The target was a peptidyl-prolyl cis-trans isomerase, and the binder was a minibinder of 85 residues.

Target sequence: MSQPIAADSSVLFHFAIKLEDGSVADSTALQGKPARLRMGDGSLTSSFEQCLLGLREGESKSFTLAPEEAFGLSNPDNIYHLDRAKFGADVEPKVGTIILFDQPNGSELPGIIRAVAGMSVTVDFNHPLAGHTVTFEVEILGVDDEEAVH

Starting design: QLLDLDMRLALIIEPVDEDGATARAPSTRNLSPEELISKFRKLLRFALARLAADGLFFRLESATVTKDEKTGYNVITAKLRRVNQ

The two are predicted to dock like this:
């Protein structure tokens, strides 16, 4: 018997995140390889992690998550007006460009340019799927299959 | 109040024809190929999700890391293919 996913498990899995009309917004298929996750490392919200708890290698499941459980509602506090100088001299900010920022704590923060007005660039740091009900489909490939333990 | 942010990478997607687009990711400093690929993949997932929310669906077809002749920086260029949903 394979091990069930617990609060500290390492998980290798395929997933898809689908919109209300069934279209695929994100998936391991688009990335060409499965994802590896350590439960509790903060890469997923608790709602997404709760979906994985108790699943075993070889299981597939589907979960429907309301926006509050998925990527949240769009929050205007996540929209910032940044000085053009924050963008490299060789990068001309344009609406729709996606920018990855480094934060002082070493984490990364992606955002979408929503507007450019003179020296003011409006960046939206909300997840692009905020406000959507999504279907989270998973296929568990491995649980606590060590990484190079030898 | 003020975000202390340091721009690292931009992702620019440009249509080639009705079925394809290119993606390129200029950076503010020279990143190793490994760092560049890792950050590009993260940013591409964000971009593809954003496009999907607008009803535009793309798949990564290929990506290549080369060296920019003017700067000497590693750069990544990718081909995206439209997928009908």
């Amino acid at each position: 018997m394979s091990q069930p996913i617990a609060a500290d498990s390492s998980v290798l899995f395929h997933f898809a995140i689908k919109l209300e009309d069934g279209s695929v917004a994100d998936s391991t298929a688009l990335q060409g390889k499965p994802a590896r996750l350590r439960m509790g490392d903060g890469s997923l919200t608790s709602s997404f992690e709760q979906c994985l708890l108790g699943l075993r290698e070889g299981e597939s499941k589907s979960f429907t998550l309301a926006p509050e459980e998925a990527f949240g509602l769009s929050n205007p506090d996540n929209i910032y007006h940044l000085d053009r100088a924050k963008f490299g001299a060789d990068v001309e900010p344009k609406v729709g460009t996606i920018i990855l920022f480094d934060q002082p704590n070493g984490s990364e923060l992606p955002g979408i340019i929503r507007a450019v007005a003179g020296m003011s660039v409006t960046v939206d740091f909300n997840h692009p799927l905020a406000g959507h009900t999504v279907t989270f489909e998973v296929e568990i490939l491995g649980v606590d299959d060590e990484e190079a333990v030898h | 109040q003020l975000l202390d942010l340091d721009m690292r990478l931009a992702l620019i997607i440009e249509p080639v024809d009705e079925d394809g687009a290119t993606a390129r990711a200029p950076s503010t400093r020279n990143l190793s190929p490994e760092e560049l690929i890792s950050k590009f993949r993260k940013l591409l997932r964000f971009a593809l999700a954003r496009l999907a929310a607008d009803g535009l669906f793309f798949r990564l077809e290929s990506a290549t890391v080369t060296k920019d002749e003017k700067t000497g920086y590693n750069v990544i260029t990718a081909k995206l293919r439209r997928v009908n949903q």

Every structure described here, and every effect on binding, was computed with a structure prediction model and not measured.

The first mutant carried two substitutions, L9F in the first strand of the binder and L43A in its first helix. Computed binding stayed about level with that of the running best, which at this point was the starting design, and the running best was kept. Leu9 had paired with the target's Leu100 backbone to backbone. Phe9 kept that pairing and also laid its ring against Leu100. Leu43 had covered the target's Ile98 and Leu100, whereas the smaller Ala43 reached only Leu100. The contact gained at one position may have offset the contact lost at the other.

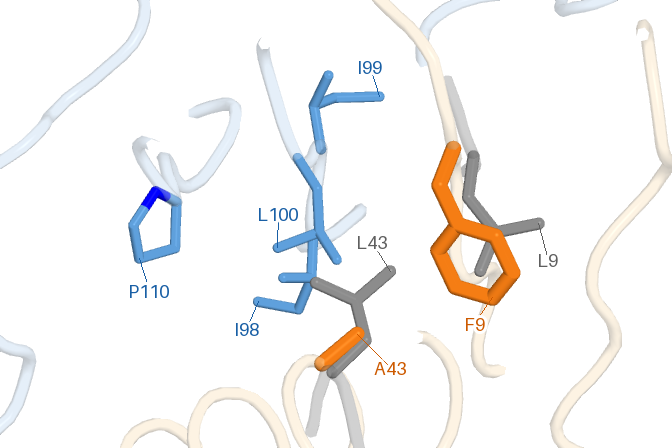
Close-up of L9F and L43A with the target's Ile98, Ile99, Leu100 and Pro110; old side chains are gray, new ones orange and target residues blue. These views use one predicted model apiece and draw its polar contacts as dashes; only those that persist from model to model count as bonds in the text.

The next mutant combined D6Q, in the first strand, with R45H, in the first helix. It was predicted to bind more tightly and became the running best. Asp6 had been hydrogen-bonded through its backbone to the target's Asp102 while holding a second negative charge close to it. Gln6 kept the backbone bond without the charge. Arg45 had formed a salt bridge with the target's Asp26; His45 instead hydrogen-bonded to Asp26 and Gln31 and touched Phe15. The binder's Arg41 also gained hydrogen bonds to Gln31. Relief of the repulsion at Asp102 probably helped, but the two substitutions were not separated.

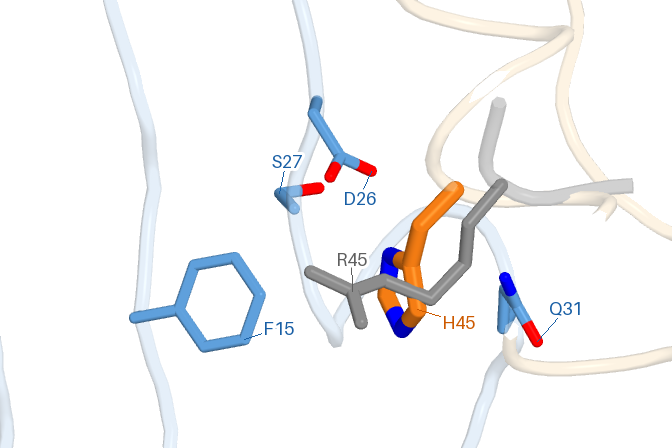
Close-up of R45H with the target's Phe15, Asp26, Ser27 and Gln31.

Three substitutions followed together: L2N near the N-terminus, R50A in the helix and R59E in the fourth strand. Computed binding hardly moved, and the running best stayed in place. Leu2 had rested on the target's Tyr80 and Phe125, and Asn2 held neither, though the neighboring Leu3 took up Tyr80. Arg50 had lain against Ile112 and Pro128, with its charge near that of the target's Arg114; Ala50 kept only Pro128. Glu59 still covered Leu30, as Arg59 had. Losing the like charge near Arg114 may have compensated for some of the lost contact.

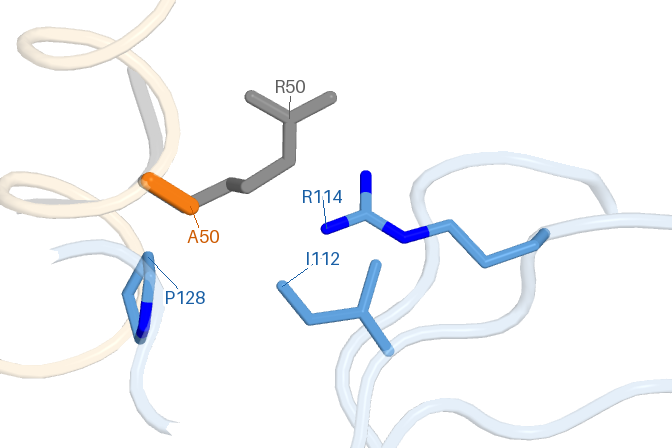
Close-up of R50A with the target's Ile112, Arg114 and Pro128.

A49L, in the helix, was then paired with V83I, in a loop near the C-terminus. The mutant was predicted to bind about as tightly as the running best, which was retained. Ala49 had touched the target's Leu129 and bonded to Ala25 through its backbone. Leu49 gave up both interactions but spread over Ala25, Asp26 and Pro128. Ile83 settled on Leu30, which Val83 had only grazed. Arg41, however, lost its contacts with Gln31, so the added nonpolar surface may have been paid for by lost polar contacts.

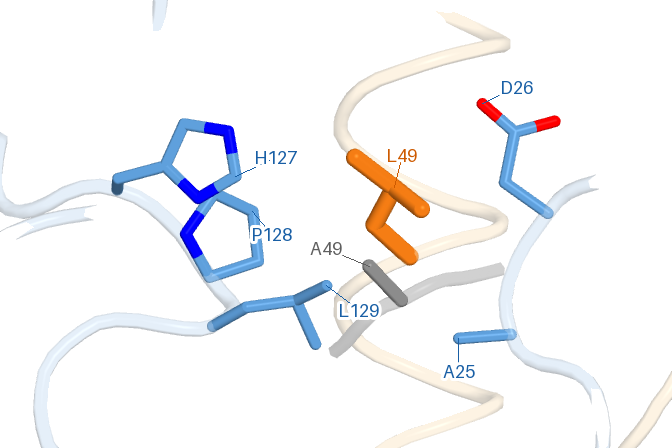
Close-up of A49L with the target's Ala25, Asp26, His127, Pro128 and Leu129.

The following mutant brought together L9F, H45R and F58A, the last of these in the fourth strand. Computed binding went down sharply, and the running best was unchanged. Phe9 again paired with Leu100 and packed against it. Arg45 restored the salt bridge with the target's Asp26 but gave up the contacts of His45 with Phe15 and Gln31, and Arg41 lost Gln31 as well. Phe58 had scarcely met Leu30, and Ala58 met nothing on the target. These contacts do not account for so large a drop, nor do they show which substitution caused it.

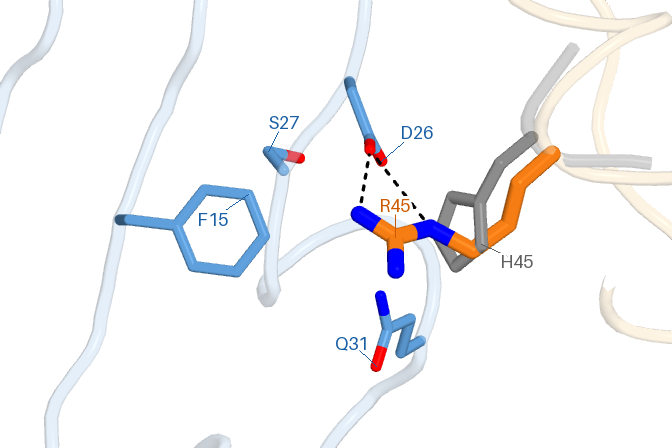
Close-up of H45R with the target's Phe15, Asp26, Ser27 and Gln31.

Q1W and L3V, both in the N-terminal segment, were next combined with H45T in the helix. This mutant was predicted to bind far more weakly, and the running best was kept. Gln1 had lain on the target's Tyr80, but Trp1 found no lasting contact. Val3 gained a backbone hydrogen bond to Lys86. Thr45 lost everything His45 had held, namely Phe15, Asp26 and Gln31, and Arg41 let go of Gln31 too. Threonine is shorter than histidine, which may be why it failed to reach these residues, but the share of each substitution in the drop is unknown.

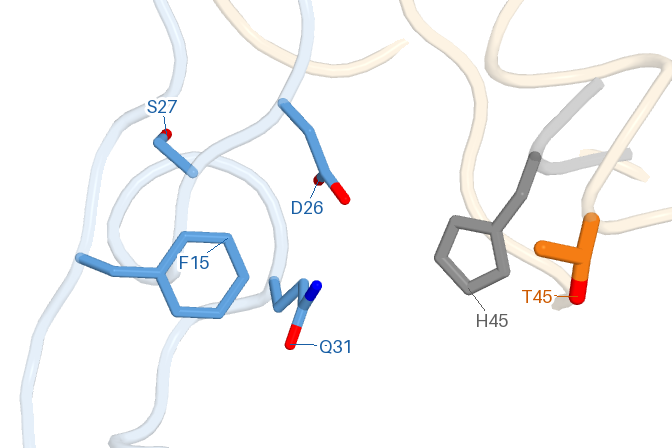
Close-up of H45T with the target's Phe15, Asp26, Ser27 and Gln31.

A10V, in the first strand, was tried alone. Computed binding went down, and the running best stood. Ala10 had lightly touched the target's Val91, Thr97, Ile98 and Ile99, and Val10 sat firmly on Ile99. Elsewhere, Lys39 gained a salt bridge with Asp102, while Pro26 lost Val91 and Arg41 lost its hydrogen bonds to Gln31. With gains and losses this mixed, the contacts do not clearly explain the result.

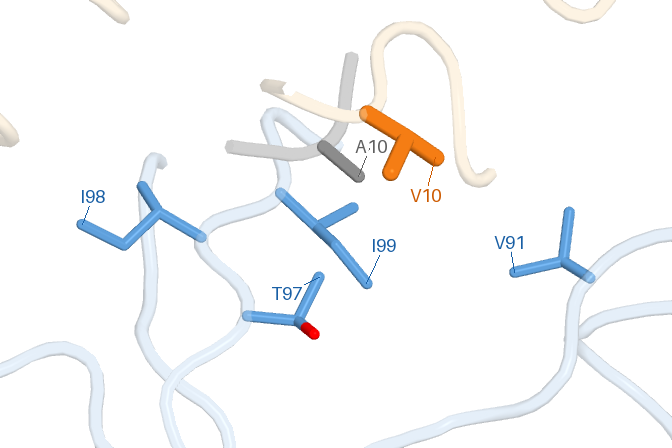
Close-up of A10V with the target's Val91, Thr97, Ile98 and Ile99.

R8A, also in the first strand, was another single substitution. The mutant was predicted to bind more weakly and was not carried forward. Arg8 had paired with the target's Leu100 through its backbone while its side chain formed a salt bridge with Asp102. Ala8 kept the backbone pairing but had no charge to offer. The binder's Arg29 and Lys39 both formed salt bridges with Asp102 in its place, apparently without making up fully for the loss.

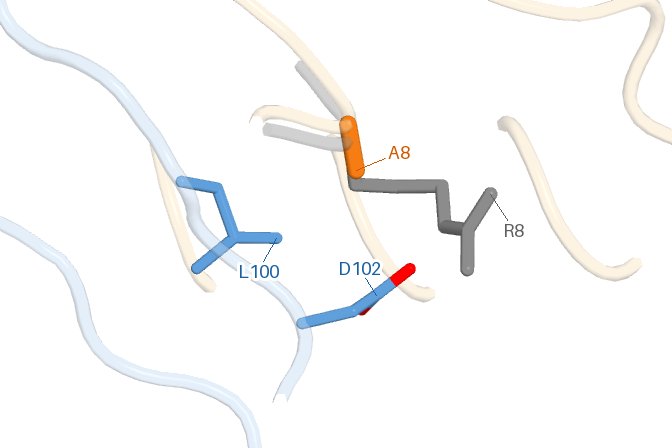
Close-up of R8A with the target's Leu100 and Asp102.

At the same position, R8M was combined with L60Y in the fourth strand. Computed binding fell by a large margin, leaving the running best as it was. Met8 retained the backbone pairing with Leu100 and lay against Leu100, Asp102 and Glu108, but a neutral side chain cannot replace a salt bridge to Asp102. Leu60 had been bonded to the target's Leu30 backbone to backbone and had touched Gln31; Tyr60 kept neither. Both changes may have contributed.

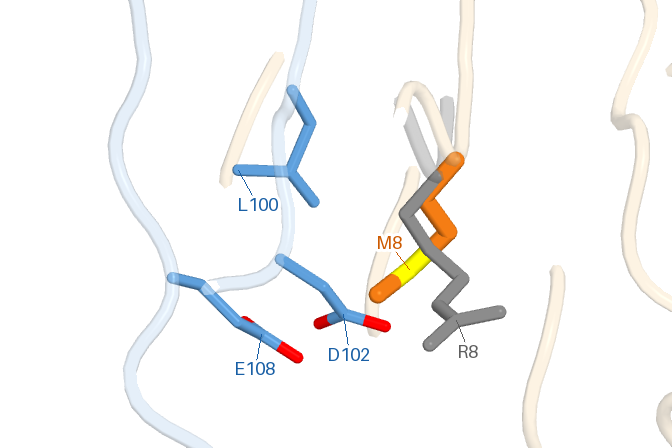
Close-up of R8M with the target's Leu100, Asp102 and Glu108.

A49L was then tested by itself. Computed binding was again almost unchanged, and the running best was retained. As before, Leu49 exchanged the backbone bond to Ala25 and the contact with Leu129 for packing against Ala25, Asp26 and Pro128, and Arg41 lost Gln31. Lys39 gained a salt bridge with Asp102. The extra nonpolar surface of leucine seems to have been roughly balanced by the losses.

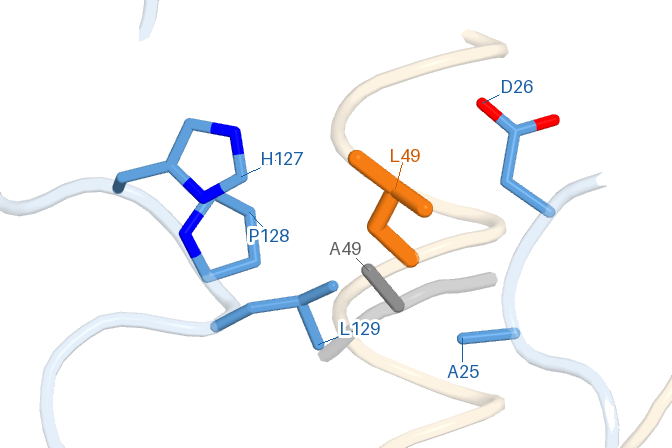
Close-up of A49L alone with the target's Ala25, Asp26, His127, Pro128 and Leu129.

The next mutant joined Q1V and L2M, at the N-terminus, to R50L in the helix. It was predicted to bind more weakly than the running best, which did not change. Val1 and Met2 both lost the target's Tyr80, and Met2 also lost Phe125, although Leu3 moved onto Tyr80. Leu50 covered Ile98, Ile112 and Pro128, one residue more than Arg50 had. The loss of nonpolar contact at the N-terminus may have outweighed that gain, but the three substitutions cannot be told apart.

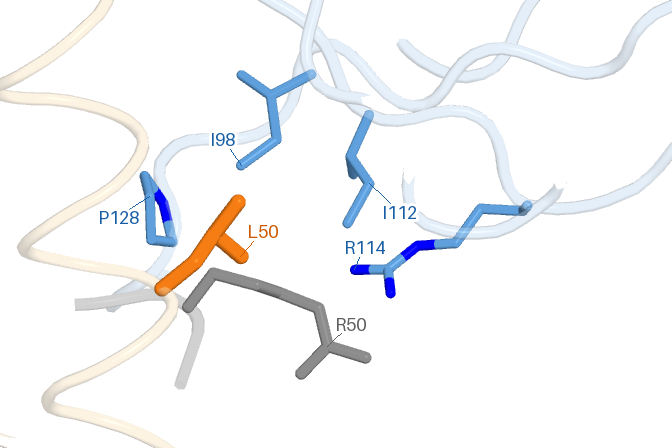
Close-up of R50L with the target's Ile98, Ile112, Arg114 and Pro128.

M7L was a single substitution in the middle of the first strand. Computed binding dropped steeply, and the running best was kept. Met7 had been surrounded by the target's Phe87, Val91, Ile99 and Phe101, and Leu7 touched the same four residues. The list of contacts therefore does not explain the result. Leucine is shorter than methionine and branched, so a poorer fit in this nonpolar site is possible.

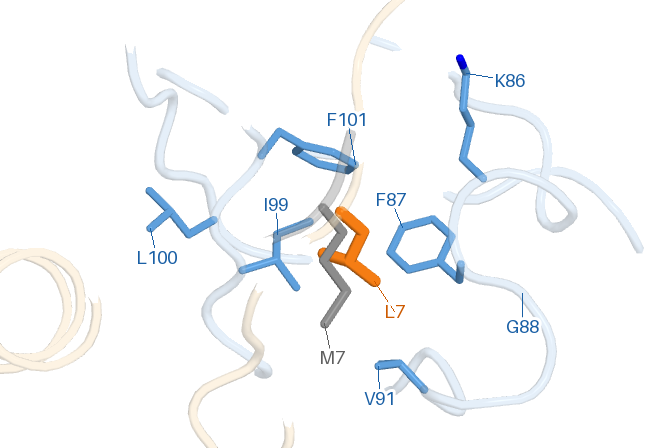
Close-up of M7L with the target's Lys86, Phe87, Gly88, Val91, Ile99, Leu100 and Phe101.

Three helix substitutions, K42I, A49L and A53V, were then introduced together. The mutant was predicted to bind more tightly and became the new running best. Lys42 had only brushed the target's Glu108, whereas Ile42 lay against Glu108 and Pro110. Leu49 made the same contacts as before, and Val53 came loosely near Leu19, Pro128, Leu129 and His132. Since A49L alone had changed little, the gain probably depended on K42I, A53V or the combination. Nonpolar isoleucine would be expected to suit Pro110 better than a charged lysine.

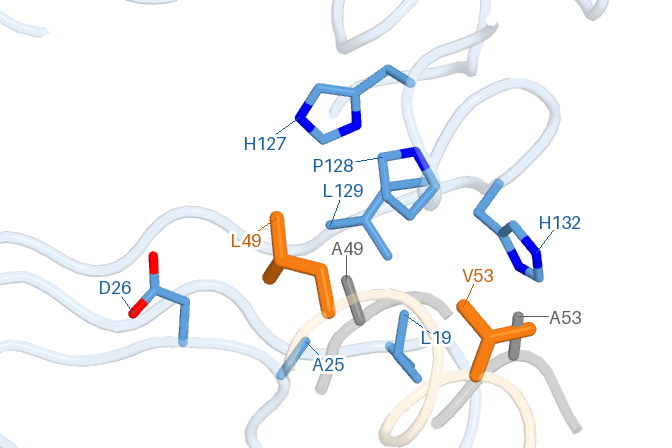
Close-up of A49L and A53V with the target's Leu19, Ala25, Asp26, His127, Pro128, Leu129 and His132.

A10V was tried again, now on this new background. Computed binding went up, and the substitution was carried forward. Ala10 had rested on the target's Val91; Val10 kept that contact and added Ile99. At the same time Leu5 gained a backbone hydrogen bond to Lys86, and Leu11 packed against Ile98. The same substitution had lowered computed binding earlier, so its value appears to depend on the surrounding residues.

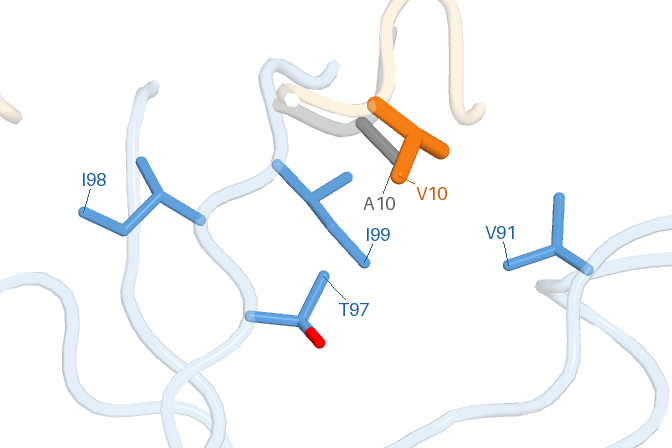
Close-up of A10V on the later background with the target's Val91, Thr97, Ile98 and Ile99.

The mutant that followed carried L11V, at the end of the first strand, and I42K, which returned position 42 to its original lysine. It was predicted to bind far more weakly, and the running best remained. Val11 kept its backbone pairing with the target's Ile98 but no longer packed on it. Lys42 formed a salt bridge with Glu108 and lost Leu100 and Pro110. The new charge pair evidently did not compensate for the nonpolar contact lost across the two positions.

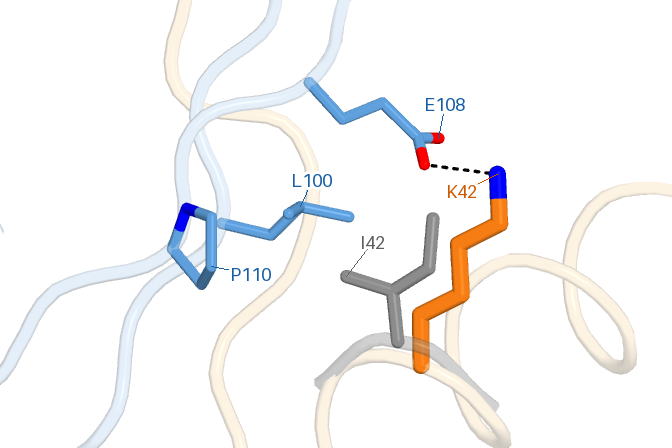
Close-up of I42K with the target's Leu100, Glu108 and Pro110.

I12T, in the second strand, was made alone. Computed binding went down, and the running best was not replaced. Neither Ile12 nor Thr12 had a steady contact with the target. Lys39 lost its packing on Glu108, and Ile42 lost Pro110. The effect was therefore presumably indirect, and the contacts do not show how it arose.

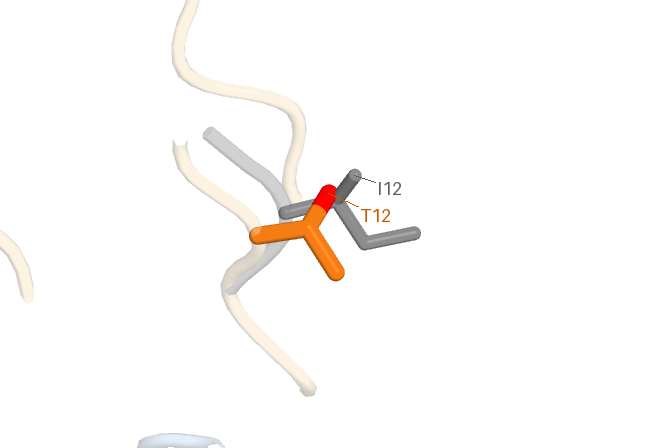
Close-up of I12T, where no target residue is close enough to be drawn.

L9F, H45E and V83R were combined next. The mutant was predicted to bind more weakly, and the running best was kept. Phe9 held on to Leu100 much as Leu9 had. His45 had hydrogen-bonded to the target's Asp26, but Glu45 made no steady contact, as might be expected when one negative charge faces another. Arg83 stayed on Leu30 and added a side-chain hydrogen bond to the backbone of Val24. Met7 lost Ile99, and Arg8 lost its backbone pairing with Leu100. No single substitution can be blamed.

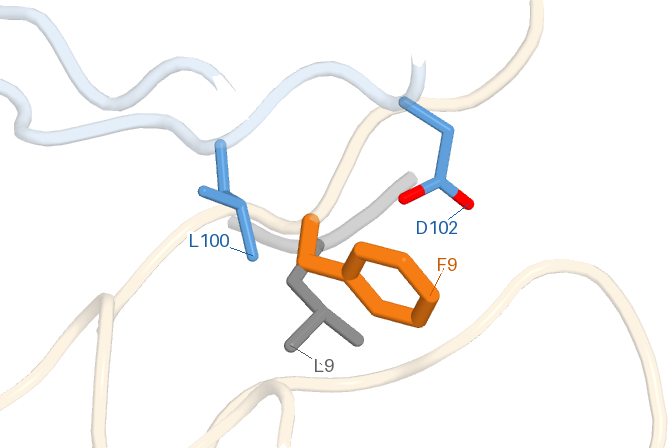
Close-up of L9F with the target's Leu100 and Asp102.

L3W, M7F and F57K, spread over two loops and the first strand, formed the next combination. Computed binding collapsed, and the running best was unchanged. Trp3 did gain the target's Tyr80 and Leu82, and Lys57 exchanged Ser23 for Val24. Phe7, however, left the nonpolar group of Phe87, Val91, Ile99 and Phe101 and lay against Asp102 instead. Backbone bonds from Leu5, Gln6 and Arg8 to the target disappeared as well. The bulky ring at position 7 may have disturbed the strand, though the other two substitutions cannot be excluded.

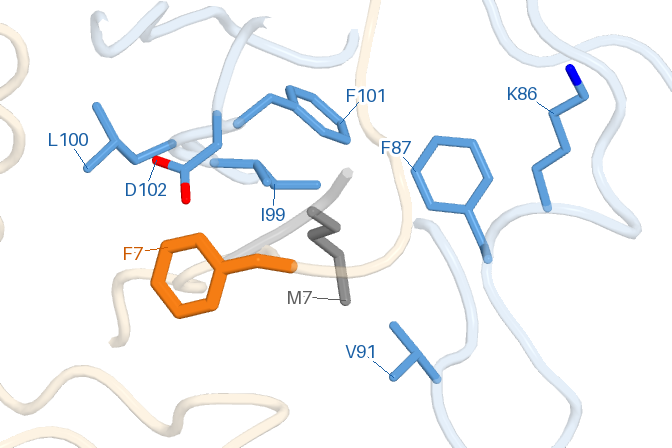
Close-up of M7F with the target's Lys86, Phe87, Val91, Ile99, Leu100, Phe101 and Asp102.

F46L, in the middle of the helix, was a single substitution. The mutant was predicted to bind more weakly and was set aside. Phe46 had covered the target's Ile98, Pro110, Gly111 and Pro128, and Leu46 kept only the two prolines. Lys39 also lost its salt bridge with Asp102. The smaller side chain, without an aromatic ring, probably left part of this nonpolar surface uncovered.

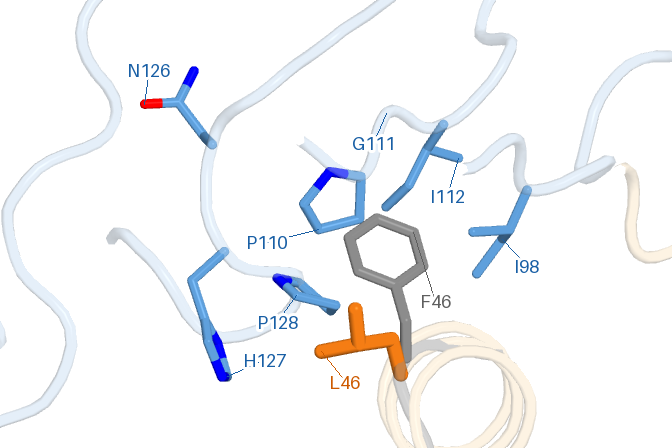
Close-up of F46L with the target's Ile98, Pro110, Gly111, Ile112, Asn126, His127 and Pro128.

The overall best design was therefore the mutant carrying D6Q, A10V, K42I, R45H, A49L and A53V. It was predicted to bind far more tightly than the starting design, with a confidently modelled interface.

Final design: QLLDLQMRLVLIIEPVDEDGATARAPSTRNLSPEELISKFRILLHFALLRLAVDGLFFRLESATVTKDEKTGYNVITAKLRRVNQ

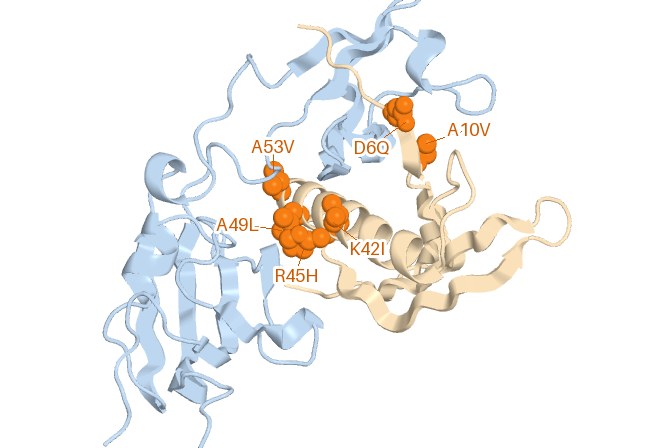
The whole final complex, with the target in pale blue, the binder in pale orange and the side chains that differ from the start as orange spheres.

Taken together, the predictions favor a binder that meets this target with one strand and one helix. In the strand, residues 6, 8, 9 and 11 pair with the target's backbone at Ile98, Leu100 and Asp102. Position 7 favors methionine among Phe87, Val91, Ile99 and Phe101: leucine alone was much worse, and phenylalanine fared badly in a combination. Position 8 calls for a positive charge facing Asp102, since alanine alone was worse and methionine did poorly alongside another change. Position 6 seems better without a negative charge, although D6Q was never tested alone. Valine at position 10 helped only on the later background.

In the helix, position 46 favors a large aromatic side chain over Ile98, Pro110, Gly111 and Pro128. Position 42 appears to prefer a nonpolar side chain near Leu100 and Pro110, although both tests of it included other changes. Histidine at position 45, hydrogen-bonded to Asp26, was part of every improved design, while arginine, threonine and glutamate there appeared only in weaker combinations. Positions 9 and 49 seem more tolerant: leucine at 49 was neutral alone, and phenylalanine at 9 had no clear effect of its own. The predictions advise against adding negative charge near Asp26 or Asp102, trimming the side chains that cover the nonpolar surface, or assuming that a residue without target contacts, such as Ile12, can be changed freely.